Client: Which surface does the binder cover? The target is a DUF4625 domain-containing protein from a Bacteroidota bacterium: MKKFIPLISILTIIAFSCAKDQKATIRFCDFISLNEPCIGESTEFPVKSKVWVLLKLNTPSNGETITGNLYALNGNKKVFIGAQDFKLDPGESYAIDYMVFNDRGEFMVEFINEEGNSLVKKRIKIL

The starting nanobody is: DVQLQASGGGSVQAGGSLRLSCVASQNLPVYAFLGWYRQVPGSQRERVALIRLGKPSYAGSVEGRFTISRDNAKNSIYLQMNNLKPEDSAVYYCRAKADNEYWGQGTQVTVSS

In silico complex, binder last:
């Protein structure tokens, strides 16, 4: 006499959550300093203020060019404003620049690799 | 949904020229990465040329011989291939990448000695 009790457990389904792994991070700052690299970190800034943008790669650069795209967000529409390229030397993990927004509203910054694939994106609100 | 239609392949003798065309079924964003890739059987698909915001870039093996261009009014990109060599023989695919990624069906280029 055999008893196959299956495991309930089954199942689990251990769901693998396919968590989306970000390959980089963006921080928006009032200032950048040697001892505290992102002072006044926020996602909301006054119009016409200088906003520092800090990109950190999770894996150091291999020398590829990274493109930063800026969009305005109007409801569900994404309106391209401009782009800037950054070339990091091999082994570097950071890129830093600043932006000044002349108009109030919601915007998105996106960093993209040489193949056009998104590394990271983050919204910013200008008051 | 965007569809890409590639054309212009064919057979040519070494030293000859061909012009590939790729037409998109809808407008593509101005910031899209557009380009040409090629593949021979048994190998990985390799990048040949890209254009983004008017800035072209090329694989080293084709630089100086190939020229990529974009015509926004016709939703098209082109690859002018000059001084063709037998090692340029491959299926050429166009690609468009912005929010989504689209591939053309490919067009065969054959360069004989």
């Amino acid at each position: 006499m055999k008893k196959f009790i299956p495991l309930i457990s089954i199942l689990t389904i251990i769901a693998f959550s396919c968590a989306k792994d970000q390959k980089a991070t963006i921080r928006f700052c009032d200032f950048i300093s040697l001892n505290e690299p992102c002072i006044g970190e926020s996602t909301e800034f006054p119009v016409k203020s200088k906003v520092w943008v800090l990109l950190k790669l999770n894996t150091p650069s291999n020398g590829e060019t990274i493109t930063g795209n800026l969009y305005a967000l109007n409801g569900n529409k994404k309106v391209f404003i401009g782009a800037q390229d950054f070339k990091l030397d091999p082994g570097e993990s950071y890129a830093i620049d600043y932006m000044v927004f002349n108009d109030r509203g919601e915007f998105m910054v996106e960093f993209i690799n040489e193949e056009g694939n998104s590394l990271v994106k983050k919204r910013i609100k200008i008051l | 949904d965007v569809q890409l239609q590639a054309s212009g392949g064919g057979s040519v003798q070494a030293g000859g020229s061909l012009r590939l065309s790729c037409v998109a079924s809808q407008n593509l964003p101005v910031y899209a990465f557009l380009g040409w890739y090629r593949q021979v059987p048994g190998s990985q698909r390799e990048r040949v040329a890209l254009i983004r915001l008017g800035k072209p870039s090329y694989a080293g093996s084709v630089e100086g011989r190939f020229t990529i261009s974009r015509d926004n009014a016709k939703n098209s990109i082109y690859l002018q291939m000059n001084n063709l060599k037998p090692e340029d023989s491959a299926v050429y695919y166009c690609r468009a990448k912005a929010d989504n990624e689209y591939w053309g069906q490919g067009t065969q280029v054959t360069v004989s000695s």

Consultant: It covers a strand surface bearing Tyr71, Lys78, Phe80 and Asp85, plus the loop around Glu115. Every structure and binding effect here is computed, not measured. Numbering is sequential along each chain, without an antibody scheme.

Client: In the binder's CDR3, Arg95 hydrogen-bonds to the target's Glu115 backbone, and Lys97 rests against Gly116 and Asn117. Is binding better after p.Arg95His/p.Lys97Tyr, or not?

Consultant: Not. It's predicted to be worse, with no reliable pose. Rings may suit this acidic loop less than flexible, positive side chains, though either substitution could be responsible.

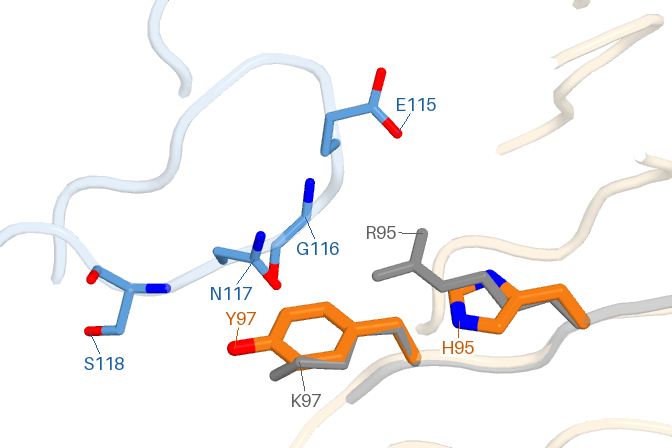
p.Arg95His/p.Lys97Tyr overlaid on the parent's pose near target Glu115 to Ser118, with old side chains gray, new ones orange and target residues blue. These views use one predicted model apiece and draw its polar contacts as dashes; some don't hold up in repeat predictions, and the text doesn't count them.

Client: In CDR1, Tyr31 contacts the target's Tyr71 and Phe80, while Phe33 covers Ile112 and Glu114 to Gly116. Is binding preserved in p.Tyr31Ala/p.Phe33Glu?

Consultant: No, predicted binding is reduced, and the placement is uncertain. Losing aromatic packing and putting an acid beside glutamates are both plausible causes.

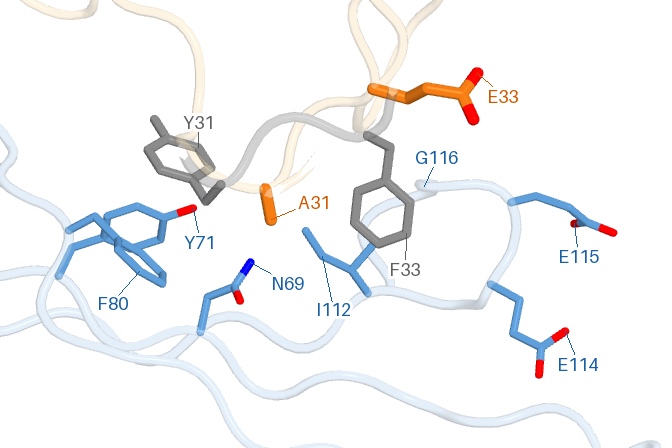
p.Tyr31Ala/p.Phe33Glu with target residues including Tyr71, Phe80 and Glu115.

Client: CDR2's Arg52 touches the target's Thr67 and forms a salt bridge with Asp85. Does p.Arg52Leu do anything to binding?

Consultant: Yes, it weakens it in the model, leaving no dependable pose. Leucine probably offers these polar partners too little.

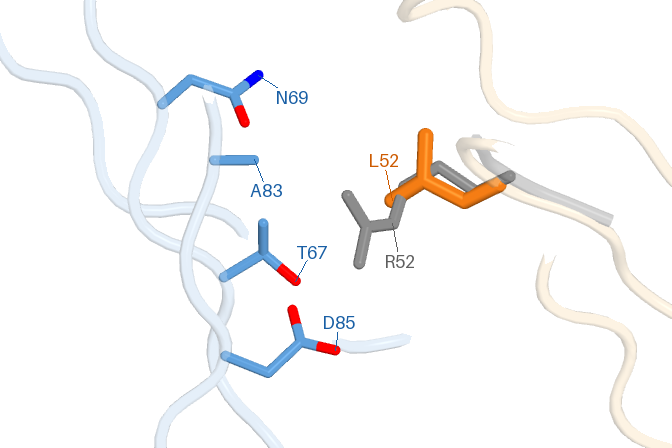
p.Arg52Leu overlaid on the parent's pose near target Thr67 and Asp85.

Client: Would p.Arg95Leu, replacing the binder's link to the Glu115 backbone, be a gain or a loss?

Consultant: A predicted loss, without a convincing complex. Leucine's side chain cannot hydrogen-bond, which may explain it.

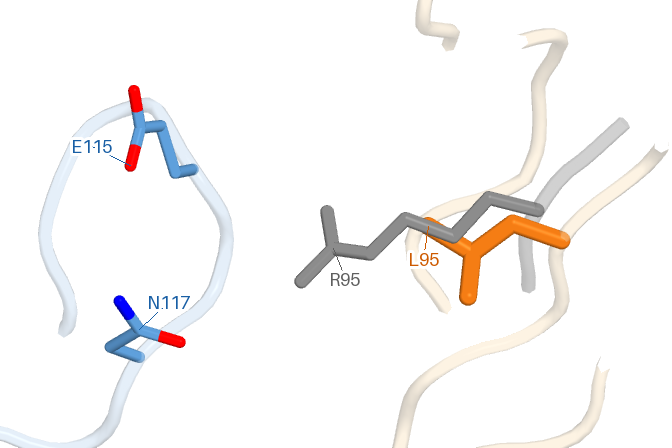
p.Arg95Leu beside target Glu115 and Asn117.

Client: Binder Arg52 meets Thr67 and Asp85, and neighboring Leu53 leans on the target's Phe80. Does p.Arg52Tyr/p.Leu53Val strengthen the hold?

Consultant: No, modelled binding gets weaker and the pose is unresolved. Tyrosine lacks the charge and valine has less reach; either might matter.

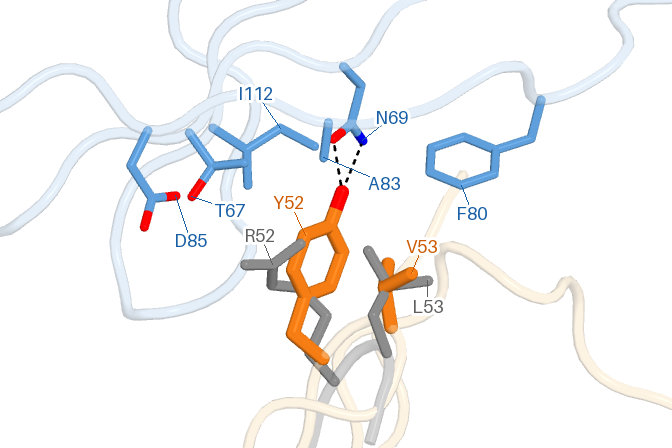
p.Arg52Tyr/p.Leu53Val with target residues including Thr67, Phe80 and Asp85.

Client: Is binding better after p.Arg95Ile, at that same contact with the Glu115 backbone?

Consultant: It's computed to be worse, with no trustworthy pose. Like leucine, isoleucine brings hydrocarbon where polarity seems needed. The starting design remains the parent sequence.

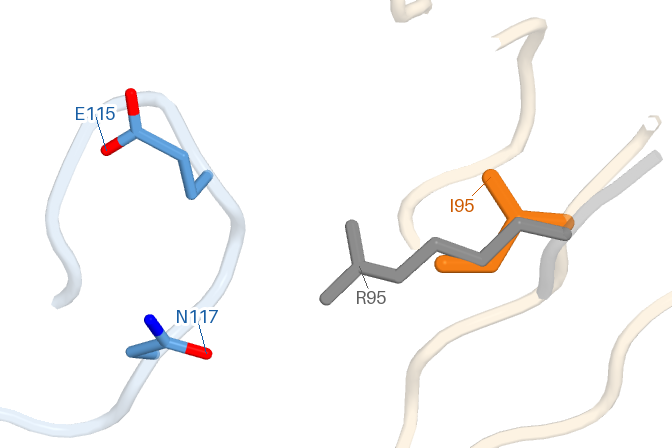
p.Arg95Ile beside target Glu115 and Asn117.

Client: Binder Phe33 lies on Ile112 and the Glu115 loop; Asn100 in CDR3 has no consistent target contact. Is binding preserved in p.Phe33Val/p.Asn100Gly?

Consultant: Preserved and greatly improved, by prediction, so this becomes the parent sequence. Val33 touches only Glu115 and Gly116, and Gly100 makes no lasting contact. Binder Leu50 now meets Glu115, while framework Arg47 switches its salt bridge from Glu115 to Glu64. A smaller residue may let the loop settle better, but glycine could contribute through backbone flexibility.

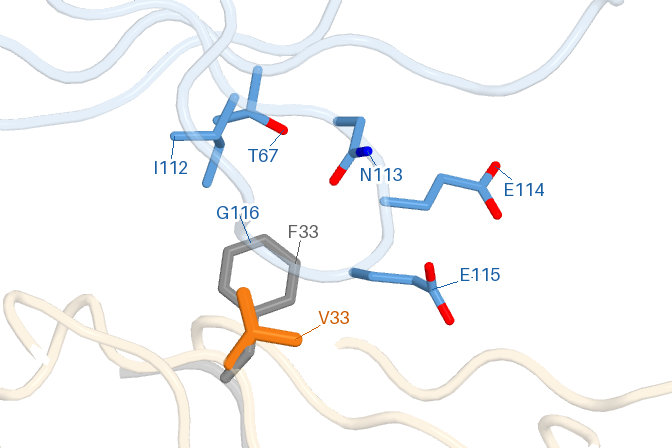
p.Phe33Val with target Thr67 and Ile112 to Gly116.

Client: In this parent's CDR2, Arg52 hydrogen-bonds to Thr67, and both it and Lys55 pair with Asp85. Does p.Arg52Asn/p.Lys55Arg affect binding?

Consultant: Yes, it strengthens predicted binding, and both substitutions carry forward. Asn52 keeps the Thr67 hydrogen bond, Arg55 pairs with Asp85, and Leu50 adds contact with Glu114. Position 52 apparently can do without charge when it stays polar and Arg55 serves Asp85, though neither substitution can take sole credit.

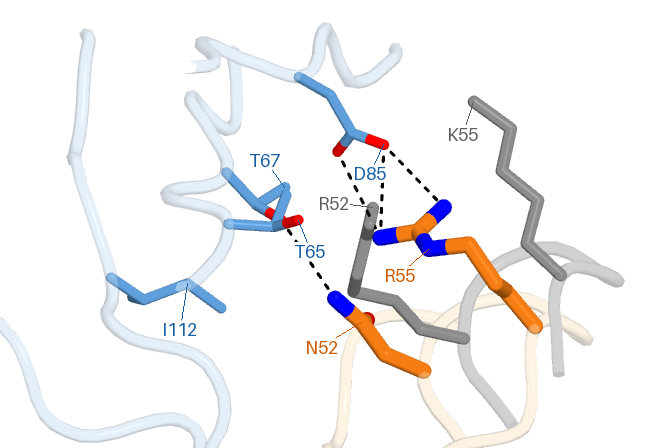
p.Arg52Asn/p.Lys55Arg with target Thr65, Thr67, Asp85 and Ile112.

Client: Asn52 bonds to Thr67, while Ser57, also in CDR2, only grazes the target's Glu114. Would p.Asn52Gln/p.Ser57Pro be a gain or a loss?

Consultant: A large predicted loss. The binder docks differently, with Gln52 against the target's Tyr94 and bonded to its backbone, and Pro57 without a stable partner. The longer amide or the rigid proline may disturb CDR2's fit.

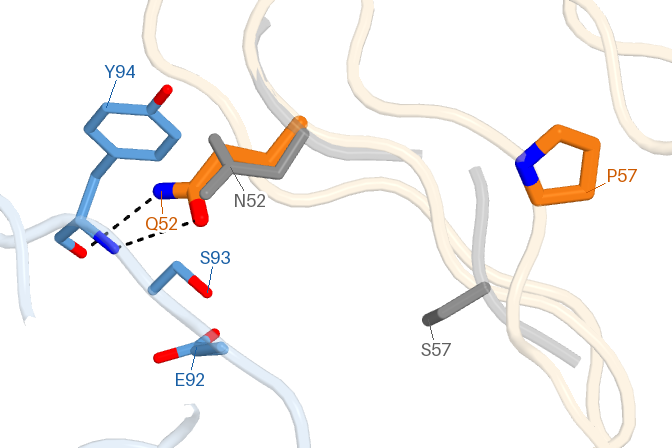
p.Asn52Gln/p.Ser57Pro near target Glu92, Ser93 and Tyr94, with the old binder overlaid on the new pose.

Client: Binder Arg95 now hydrogen-bonds to Asn117 as well as the Glu115 backbone. Does p.Arg95Tyr strengthen the hold?

Consultant: No, computed binding gets weaker. Tyrosine keeps the backbone bond but loses Asn117, and packing of Arg47 on Glu115 and Leu50 on Glu114 disappears. Arginine's charge and multiple donors seem hard to replace.

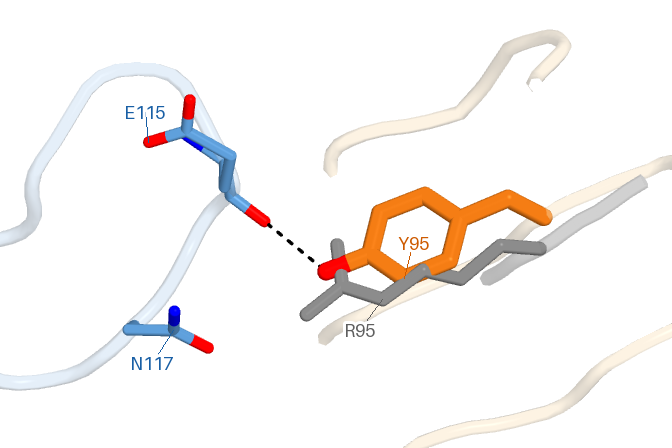
p.Arg95Tyr beside target Glu115 and Asn117.

Client: Binder Arg55 forms a salt bridge with Asp85. Is binding better after p.Arg55Tyr, or not?

Consultant: Not. It's predicted to be much worse. The binder adopts another pose, with Tyr55 against the target's Pro37 and Tyr94, suggesting the salt bridge helps anchor CDR2.

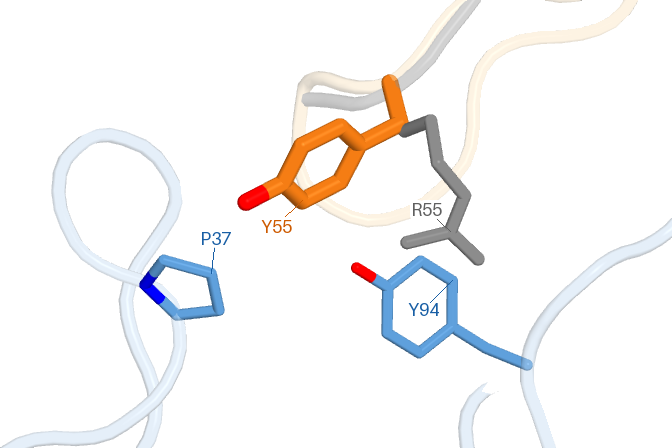
p.Arg55Tyr near target Pro37 and Tyr94, with the old binder overlaid on the new pose.

Client: Binder Tyr31 sits against Tyr71 and Phe80, and Arg95 bonds to Glu115 and Asn117. Is binding preserved in p.Tyr31Ile/p.Arg95Leu?

Consultant: No, it's sharply reduced in the model, with no credible pose. Leu95 alone already scores as a loss in the starting design, so isoleucine's share is unclear.

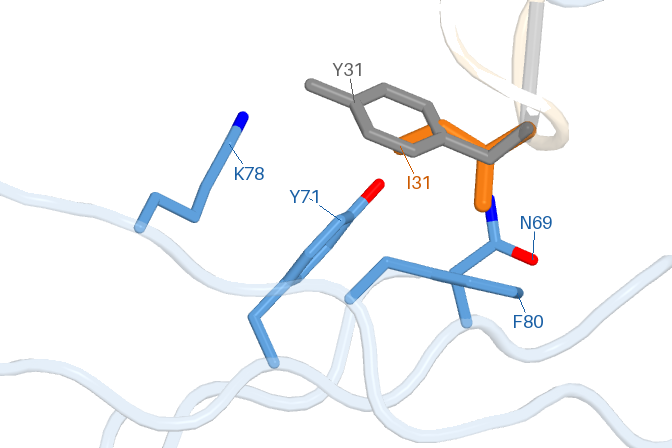
p.Tyr31Ile overlaid on the parent's pose near target Tyr71, Lys78 and Phe80.

Client: Binder Ser57 just brushes Glu114. Does p.Ser57Glu do anything to binding at all?

Consultant: Yes, it greatly weakens predicted binding. Glu57 sits near Glu114, the pose shifts, and Arg47 stops packing against Glu115. Repulsion between the acids is the likely cause.

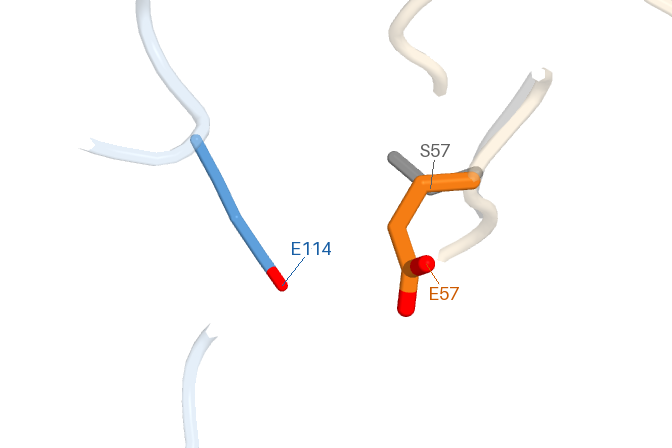
p.Ser57Glu beside target Glu114.

Client: CDR2's Leu53 rests on the target's Phe80. Would p.Leu53Arg be a gain or a loss?

Consultant: A predicted gain, giving the new parent sequence. Arg53 lies against Ala83 and forms a salt bridge with Asp85. Arg55 adds contact with Thr65, while Lys97 loses Asn117. The extra charge pairing probably outweighs leucine's hydrophobic contact.

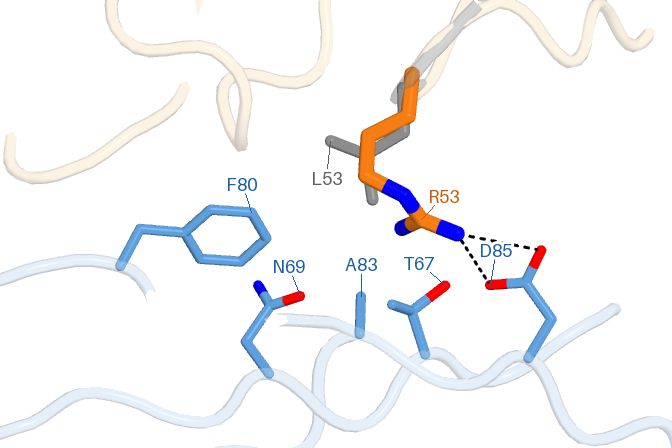
p.Leu53Arg with target residues including Phe80, Ala83 and Asp85.

Client: Binder Tyr31 touches Tyr71, Lys78 and Phe80, and CDR3's Asp99 pairs with Lys78. Does p.Tyr31Phe/p.Asp99Gln strengthen the hold?

Consultant: No, modelled binding gets far weaker. Phe31 keeps both aromatic partners but loses Lys78, which Gln99 scarcely reaches. Releasing that lysine probably matters, though the hydroxyl's and the charge's roles cannot be separated.

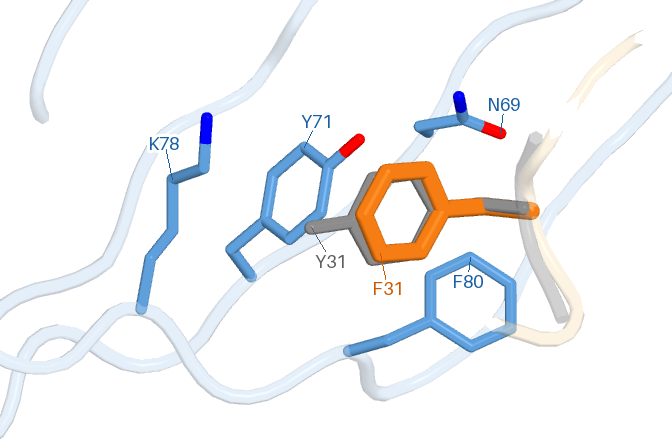
p.Tyr31Phe with target Asn69, Tyr71, Lys78 and Phe80.

Client: Binder Arg53 contacts Ala83 and Asp85. Is binding better after p.Arg53Ser, or not?

Consultant: It's predicted to be far worse. Serine only skims Ala83, apparently offering neither arginine's salt bridge nor leucine's packing.

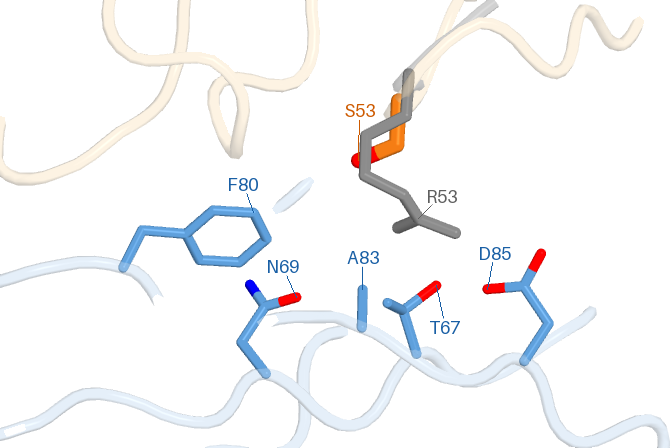
p.Arg53Ser with target residues including Phe80, Ala83 and Asp85.

Client: Which design comes out best overall?

Consultant: The one carrying p.Phe33Val/p.Arg52Asn/p.Leu53Arg/p.Lys55Arg/p.Asn100Gly. Its predicted binding is far better than the start's, and its interface is modelled with confidence: DVQLQASGGGSVQAGGSLRLSCVASQNLPVYAVLGWYRQVPGSQRERVALINRGRPSYAGSVEGRFTISRDNAKNSIYLQMNNLKPEDSAVYYCRAKADGEYWGQGTQVTVSS

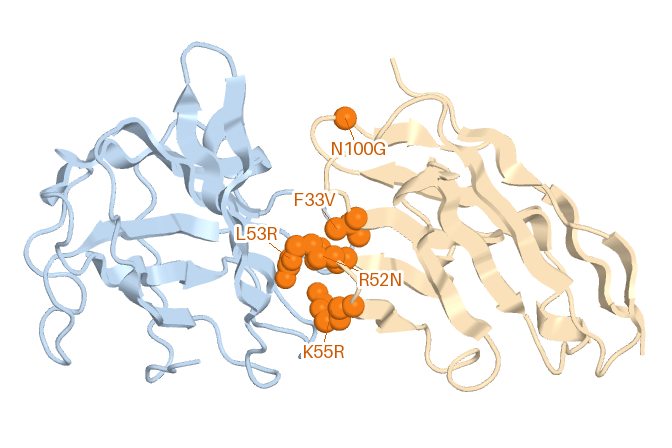
The final complex, with the target pale blue, the binder pale orange and side chains differing from the start as orange spheres.

Client: What does this target want from a binder?

Consultant: The predictions favor positive side chains facing its acids: binder Arg53 and Arg55 at Asp85, Arg47 at Glu64, and Arg95 bonding to the Glu115 backbone and Asn117. Around the Glu115 loop, the best design also has compact Val33, Leu50, Lys97 and hydrogen-bonding Tyr37, with Ser57 bonded to Glu114. Short, polar Asn52 suits Thr67, while Val30 and Tyr31 cover the aromatic patch and Asp99 pairs with Lys78. Several of these are never tested alone.

The predictions argue against hydrophobic or aromatic replacements at binder position 95, leucine at 52, serine at 53, tyrosine at 55, an acid beside the target's Glu114, and giving up the contacts with Lys78.